Client: My target is the PIN domain of a bacterial toxin: MKYLLDTNICIYFLNQNEKIVNKINKTSAADLAVSIISLAELQFGAFNSQKIKNNSKKITAFQEALEIITLTPAITEKYASIKAELHKTGQPVDDFDLLIGATAIVYDLILVTNNQQHFARMKEVQLENWLE

My starting binder is a nanobody, numbered sequentially along the chain: EVQLVESGGGLVQPGGSLRLSCAASGFTVLATTMAWFRQAPGKEREFVAESLPLGATNYGASVVGRFTMSRDDSKNTVYLQMNSLRAEDTAVYYCAAEDFVWNEDDYTYWGQGTLVTVSS

The two are predicted to dock like this:
């Protein structure tokens, strides 16, 4: 595993974004992972849609094709450490972003995102933007 | 411009095999739900098989175990391998693709169809 795809990157892939589809097509599936947090967000999107069964099938296809990284005590400890530091400096970050970033840090993965400002306060996270 | 171009239809004997191809342009098969449908004379169009983004497949009950849908991402092409063919498989076979907007499930794009005839 080398890359952790954030939720929005997965959605760009499903919506035929040329740059994202091309990058994923050229990358081994063994090198791609998705956080359980991003899976939850994709599943929410499917259940909040007009076409629940069809969109859920697409999410199941993601689960079967890519590594899903679950939460571990190591990830929760990293999340809590970063959250506490940010709280002391008055710089809150969304908990889902913190958990995704902590997953990338613990697994030594490059977080693929188009929302680098969401993760900029997490100094340990390695970032790439496949839309640029 | 989205285009779907089917090929590989023809006449085949019962118990025989045939492979259909659908070459796609204007979008990427890897990220798209692709499907095969068929329509026999005087019948409604019937779902045959689908390939979800990243390649998981589902089949209609009448063809499961005999037909296999696959794809070649380097050629942007999907295939339908049809084995153990029967007379009731005689139909025009259509390649279809879903709309690319998230939360849409209608098959918006269709090929012209290719005729498969199974007879002695």
């Amino acid at each position: 595993m080398k890359y952790l795809l954030d939720t929005n990157i997965c959605i760009y892939f499903l919506n035929q974004n040329e740059k994202i589809v091309n990058k994923i097509n050229k990358t081994s599936a063994a090198d791609l992972a998705v956080s359980i947090i991003s899976l939850a967000e994709l599943q929410f999107g499917a259940f909040n849609s007009q076409k629940i069964k069809n969109n859920s099938k697409k999410i199941t296809a993601f689960q079967e094709a890519l590594e899903i990284i679950t939460l571990t005590p190591a990830i929760t400890e990293k999340y809590a450490s970063i959250k506490a530091e940010l709280h002391k400096t008055g710089q809150p970050v969304d908990d889902f972003d913190l958990l995704i970033g902590a997953t990338a840090i613990v697994y030594d993965l490059i977080l693929v995102t188009n929302n680098q400002q969401h993760f900029a306060r997490m100094k340990e996270v390695q970032l790439e933007n496949w839309l640029e | 411009e989205v285009q779907l171009v089917e090929s590989g239809g023809g006449l085949v004997q019962p118990g025989g095999s045939l492979r259909l191809s659908c070459a796609a342009s204007g979008f990427t098969v890897l990220a798209t739900t692709m499907a095969w449908f068929r329509q026999a004379p005087g019948k409604e169009r019937e779902f045959v098989a689908e390939s979800l983004p990243l390649g998981a497949t589902n089949y209609g009950a009448s063809v499961v175990g005999r037909f296999t849908m696959s794809r070649d991402d380097s050629k942007n092409t999907v295939y339908l391998q049809m084995n153990s063919l029967r007379a009731e498989d005689t139909a025009v076979y259509y390649c279809a693709a879903e709309d690319f907007v998230w939360n849409e499930d209608d098959y918006t794009y269709w090929g012209q169809g290719t005729l498969v005839t199974v007879s002695s």

How does it sit?

Consultant: The prediction cannot place it reliably, so it has no contacts to trust. Every structure and effect on binding here comes from computation rather than measurement. Each mutant is built on the running best and compared with it.

Client: What about Trp102 to Met in CDR3?

Consultant: Trp102 has no known partners in this unsettled complex. The replacement is computed to be unfavorable. The binder remains unplaced, so contacts cannot say why.

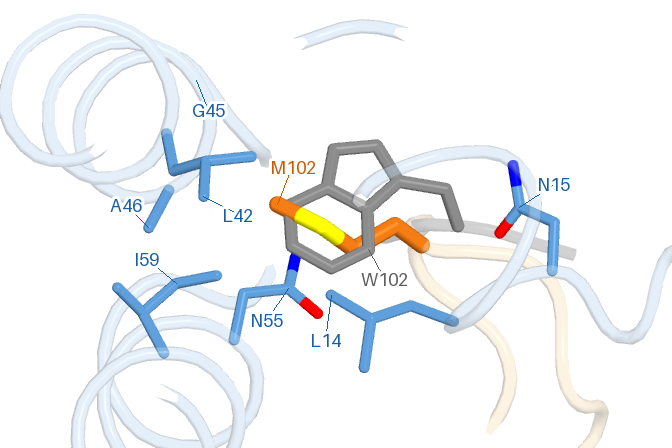
Trp102 to Met near target Leu42, Asn55 and Ile59, with the old side chain gray, the new one orange and target residues blue. In every panel, a dashed line is a polar contact in that particular model; only those that persist from model to model count as bonds in the text.

Client: And Leu30 to Gly with Ala31 to Gly, in CDR1?

Consultant: Neither has an established contact. The modelled interaction gets weaker, again without a dependable pose. Two glycines remove side chains and may loosen the loop.

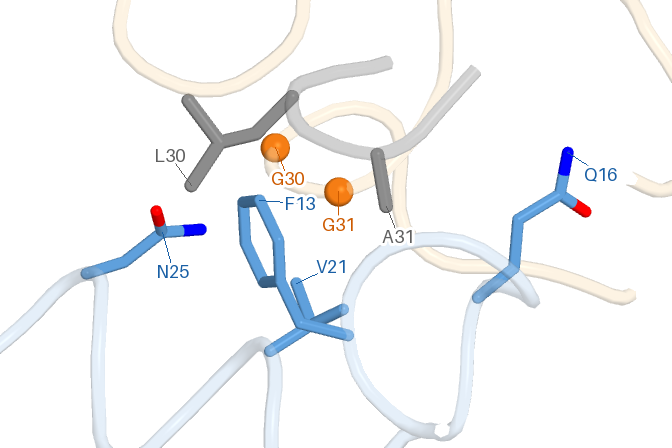
Leu30 to Gly and Ala31 to Gly, with target Phe13, Gln16, Val21 and Asn25.

Client: Ala56 to Pro in CDR2, with Asn103 to Arg in CDR3?

Consultant: What these two touch is also unknown. The pair is computed to be unfavorable, and no clear pose emerges to explain it.

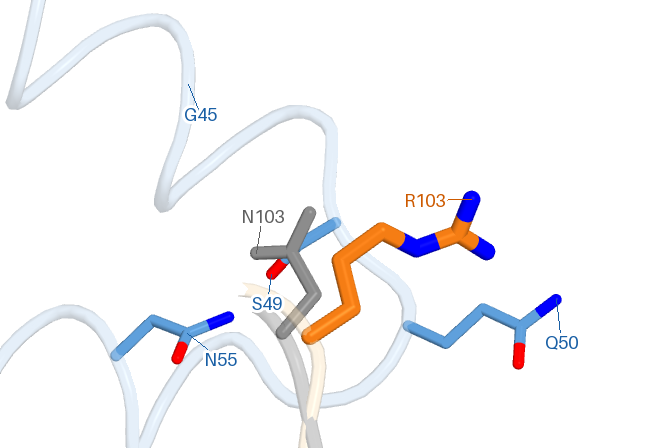
Asn103 to Arg, with target Ser49, Gln50 and Asn55.

Client: How about Phe27 to Thr in CDR1 and Trp102 to Ile?

Consultant: Neither aromatic residue has a reliable partner. The modelled interaction weakens and the placement stays uncertain. Both mutants lacking Trp102 fall behind, hinting that its large ring is useful, though here Thr27 could share the blame.

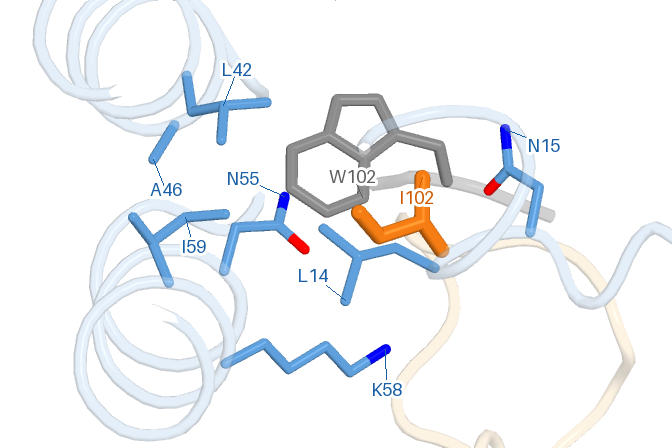
Trp102 to Ile, with target Leu42, Ala46 and Ile59.

Client: What does Phe100 to Gly do in CDR3?

Consultant: Phe100 likewise has no defined contacts. This replacement is computed to be favorable and becomes the running best. A pose now appears, with the Gly100 backbone hydrogen bonding to target Lys58. Losing the ring, or gaining backbone freedom, probably lets CDR3 settle against the target.

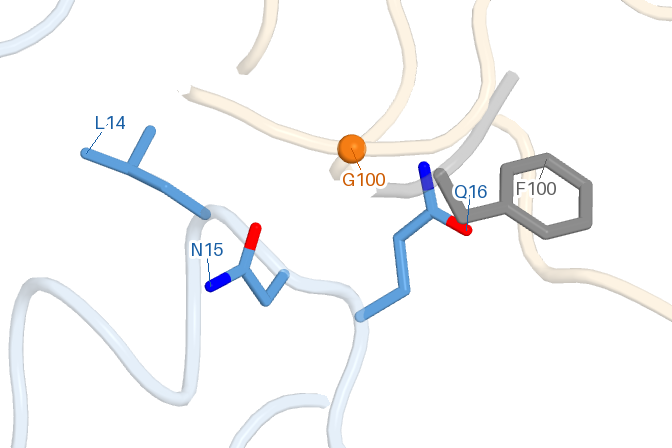
Phe100 to Gly, with target Leu14, Asn15 and Gln16.

Client: Then Glu104 to Tyr with Asp106 to Glu, both in CDR3?

Consultant: Glu104 lies against target Gln50 and hydrogen bonds to it, while Asp106 rests on target Lys51 and forms a salt bridge. The modelled interaction gets much stronger, so both replacements join the running best.

Tyr104 lies against target Lys51 and Lys58. Glu106 keeps the Lys51 contacts and adds a hydrogen bond to target Asn54, while binder Glu98 loses its own bond to that asparagine. Binder Ala56, Asp99 and Trp102 gain contact with target Ala61, Gln16 and Leu42, respectively. A ring suits the long hydrocarbon stems of lysines, and glutamate reaches farther than aspartate, but the credit cannot be divided.

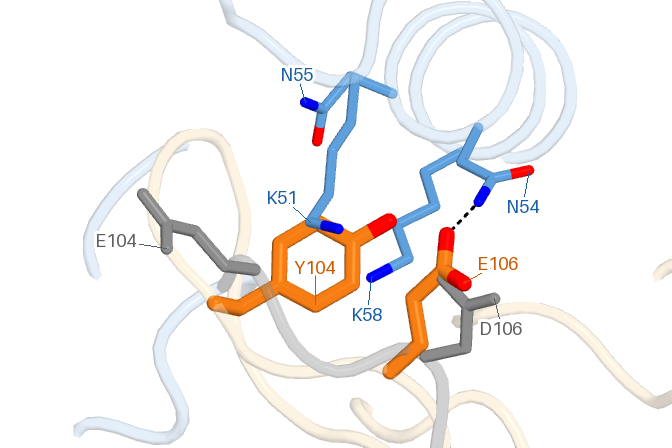
Glu104 to Tyr and Asp106 to Glu, with the old binder laid onto the new pose beside target Lys51, Asn54 and Lys58.

Client: Staying in CDR3, Asp99 to Leu and Val101 to Ile?

Consultant: Asp99 touches target Gln16. Val101 rests on target Leu14, and its backbone hydrogen bonds to target Asn15. The pair is computed to be favorable and is carried forward. Those contacts all survive, Ile101 also reaches target Lys58, and binder Tyr104 picks up target Asn55, although binder Ala31 leaves target Val21. Isoleucine may fill the space better, and leucine may spare the cost of partly burying a charge.

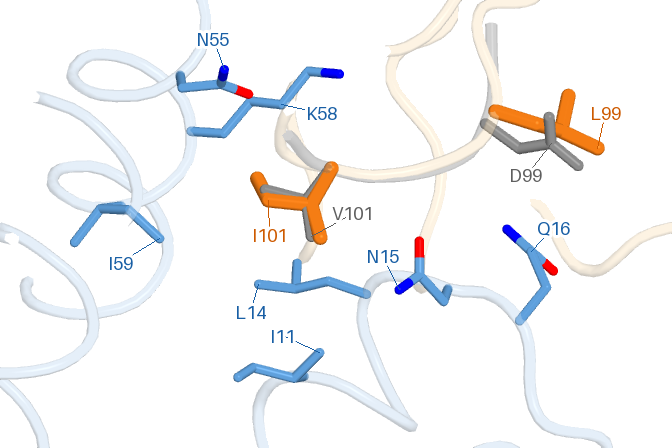
Asp99 to Leu and Val101 to Ile, with target Leu14, Asn15, Gln16 and Lys58.

Client: What of Leu52 to Val in CDR2, with Glu98 to Ala in CDR3?

Consultant: Leu52 sits against Lys57 and Ala61 in a target helix, and Glu98 forms a salt bridge with neighboring Lys58. Here the modelled interaction is far weaker. Val52 reaches only Ala61, Ala98 hardly meets Lys58, and binder Tyr104 and Glu106 both let go of target Lys51. Shorter side chains and lost charge pairing probably leave these lysines poorly partnered.

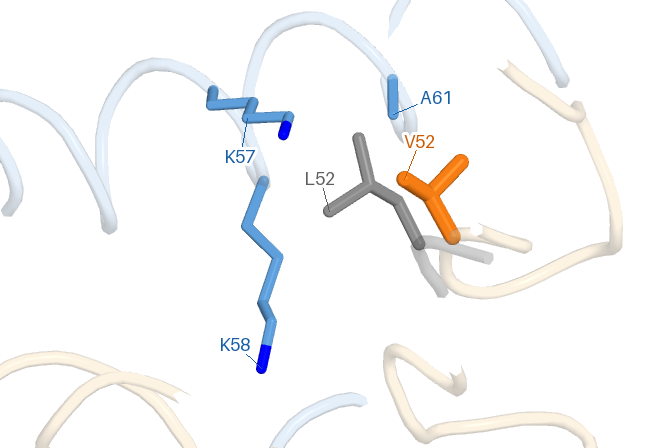
Leu52 to Val, with target Lys57, Lys58 and Ala61.

Client: Suppose Asn103 goes to Phe and Tyr104 to Phe.

Consultant: Asn103 hydrogen bonds to the backbone of target Gln50. Tyr104 contacts target Lys51, Asn55 and Lys58, hydrogen bonding to the last. The combination is computed to be unfavorable. Phe103 finds no lasting partner. Phe104 keeps the packing and adds target Asn54, but has no hydroxyl for Lys58, and binder Glu106 loses target Lys51. The missing polar contacts are a plausible cause, though neither replacement is isolated.

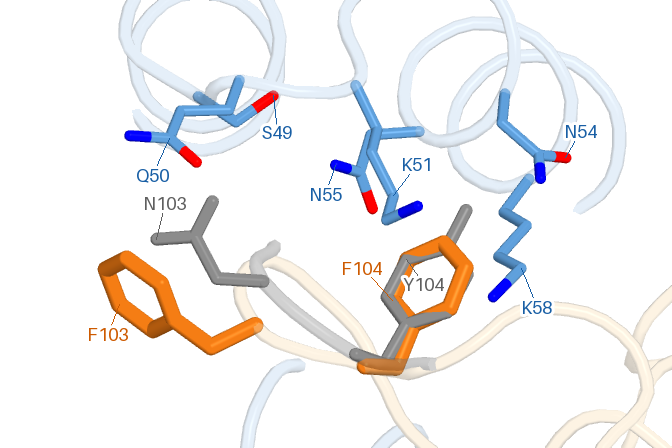
Asn103 to Phe and Tyr104 to Phe, with target Gln50, Lys51, Asn55 and Lys58.

Client: Leu30 to Lys, together with Asn58 to Asp in CDR2?

Consultant: Leu30 leans on target Phe13 and Asn25, while binder Asn58 only grazes target Lys57. The modelled interaction gets weaker. Lys30 keeps Asn25 but loses Phe13, and Asp58 makes no stable contact despite the nearby positive charge. A charged side chain is probably a poorer match than leucine for the Phe13 ring.

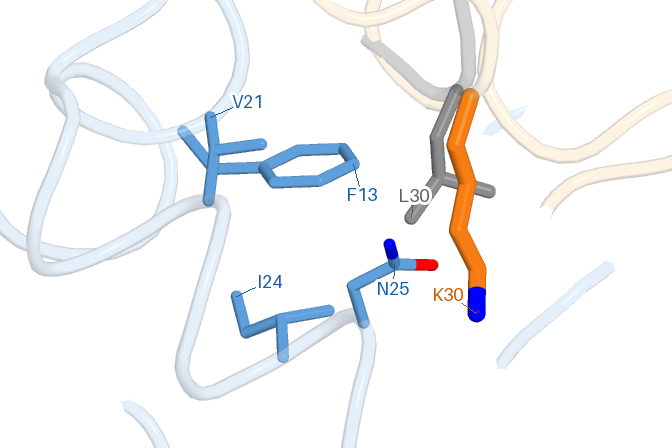
Leu30 to Lys, with target Phe13, Val21 and Asn25.

Client: And Leu52 to Asp with Tyr104 to Leu?

Consultant: Leu52 covers target Lys57 and Ala61, and Tyr104 spans target Lys51, Asn55 and Lys58. This mutant is computed to be strongly unfavorable. Asp52 gains a salt bridge to Lys57 but gives up Ala61. Leu104 keeps the packing and gains a backbone hydrogen bond to Lys51, but loses the bond to Lys58. The pose shifts, and binder Leu30 and Ala31 slip off target Asn25 and Phe13, respectively. The new bonds apparently cannot make up for the altered fit.

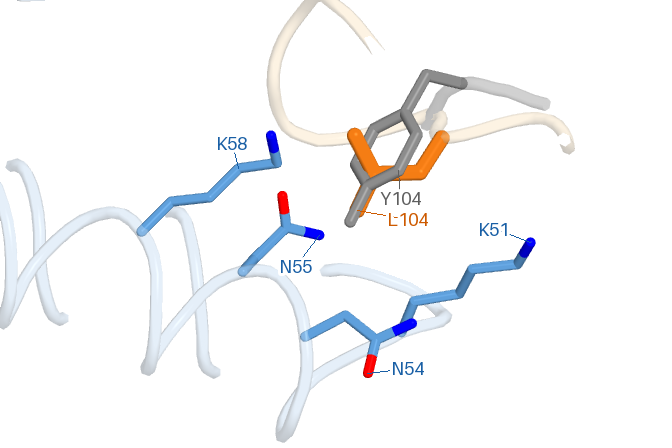
Tyr104 to Leu, with target Lys51, Asn54, Asn55 and Lys58.

Client: How do Leu30 to Ser and Leu52 to Lys fare?

Consultant: These leucines meet separate target patches, Phe13 with Asn25 and Lys57 with Ala61. The modelled interaction weakens sharply, and the binder can no longer be placed reliably. Serine probably offers Phe13 too little nonpolar surface, and Lys52 may be repelled by the target's lysines.

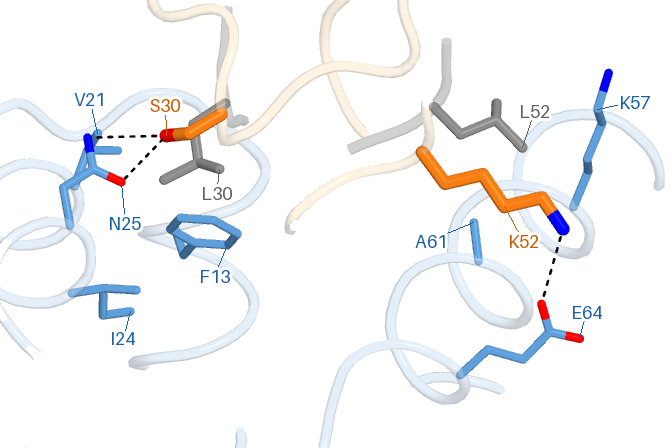
Leu30 to Ser and Leu52 to Lys, with target Phe13, Asn25, Lys57 and Ala61.

Client: What about Leu30 to Val with Gly100 to Pro?

Consultant: Leu30 touches target Phe13 and Asn25, and Gly100 bonds through its backbone to target Lys58. Together the replacements are computed to be very unfavorable, leaving no trustworthy pose. Proline may deny CDR3 the shape it needs, and valine has less reach than leucine. Either could be responsible.

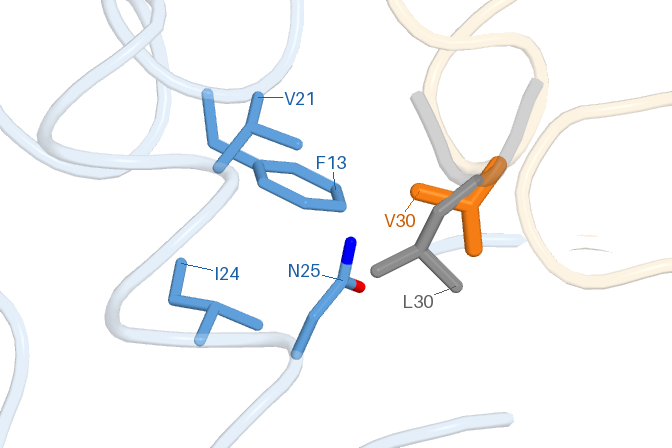
Leu30 to Val, with target Phe13, Val21 and Asn25.

Client: And Gly100 to Tyr alone?

Consultant: The glycine's only contact is that backbone bond to target Lys58. With tyrosine, the modelled interaction gets weaker. The bond survives and the ring meets target Asn15 and Gln16, but binder Ile101 and Tyr104 both lose their packing against Lys58, and Tyr104 also leaves target Asn55. As with the original phenylalanine, bulk here seems to disturb how the rest of the loop sits.

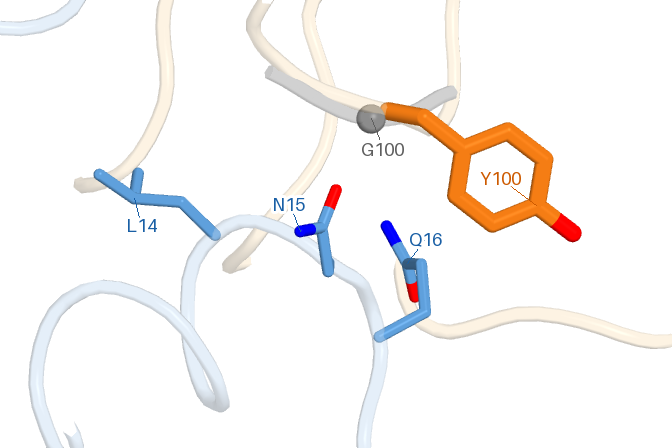
Gly100 to Tyr, with target Leu14, Asn15 and Gln16.

Client: Leu54 to Val in CDR2, with Glu98 to Tyr?

Consultant: Binder Leu54 nestles among target Phe13, Phe62, Ala65 and Leu66, and Glu98 pairs with target Lys58. The result is computed to be highly unfavorable, and the pose becomes uncertain. Valine may underfill that hydrophobic patch, while tyrosine cannot form the salt bridge. Both mutants lacking Glu98 do badly, but each carries a second replacement.

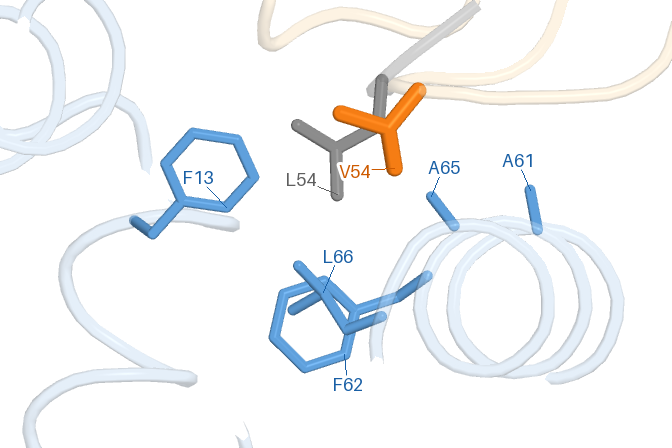
Leu54 to Val, with target Phe13, Phe62, Ala65 and Leu66.

Client: What happens with Asn103 to His?

Consultant: Asn103 supplies the hydrogen bond to the backbone of target Gln50. The modelled interaction is essentially unchanged, and the running best stays. His103 has no persistent contact and binder Glu106 loses its salt bridge, while binder Ile101 and Tyr104 make new contacts with target Asn55. Either these changes offset each other or the lost bonds contribute little.

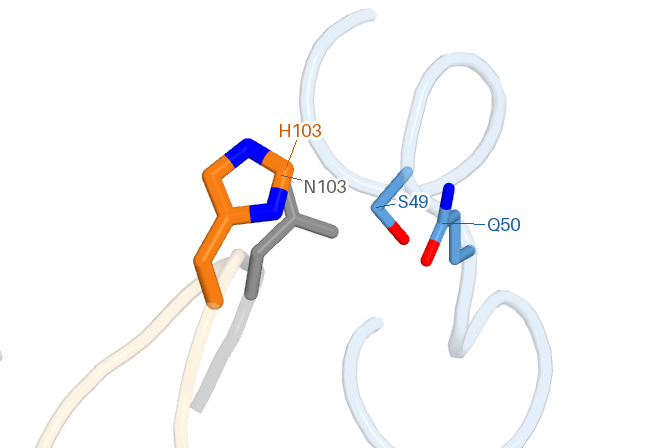
Asn103 to His, with target Ser49 and Gln50.

Client: Which design is best overall?

Consultant: The one combining Asp99 to Leu, Phe100 to Gly, Val101 to Ile, Glu104 to Tyr and Asp106 to Glu, all in CDR3. Its modelled interaction is far stronger than the starting design's, and its pose is predicted with confidence.

Its sequence is: EVQLVESGGGLVQPGGSLRLSCAASGFTVLATTMAWFRQAPGKEREFVAESLPLGATNYGASVVGRFTMSRDDSKNTVYLQMNSLRAEDTAVYYCAAELGIWNYDEYTYWGQGTLVTVSS

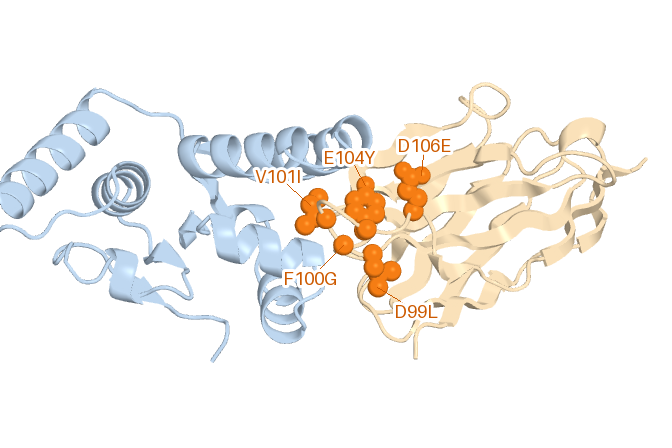
The whole final complex, with the target pale blue, the binder pale orange and side chains that differ from the start as orange spheres.

Client: So what does this target want from a binder?

Consultant: The predictions favor nonpolar side chains on its hydrophobic patches, with acids and an aromatic ring around its lysines. In CDR3, Trp102 fits among target Ile11, Leu42, Gly45, Ala46, Asn55 and Ile59. Glycine at 100 appears to let the loop settle, flanked by Leu99 on target Gln16 and Ile101 on target Leu14. Tyr104 lies against target Lys51 and Lys58, while binder Glu50, Glu98 and Glu106 pair with target Lys57, Lys58 and Lys51, respectively.

In the other loops, leucines at 30, 52 and 54 cover the target surface around Phe13, Ala61 and Phe62, and Thr28, Ala31 and Thr32 hydrogen bond to target Gln16. Position 103 tolerates histidine as well as asparagine.

The predictions argue most directly against a bulky ring at 100 or methionine in place of Trp102. On evidence from paired replacements, they also disfavor shortening or charging those three leucines, proline at 100, and giving up Glu98 or Tyr104.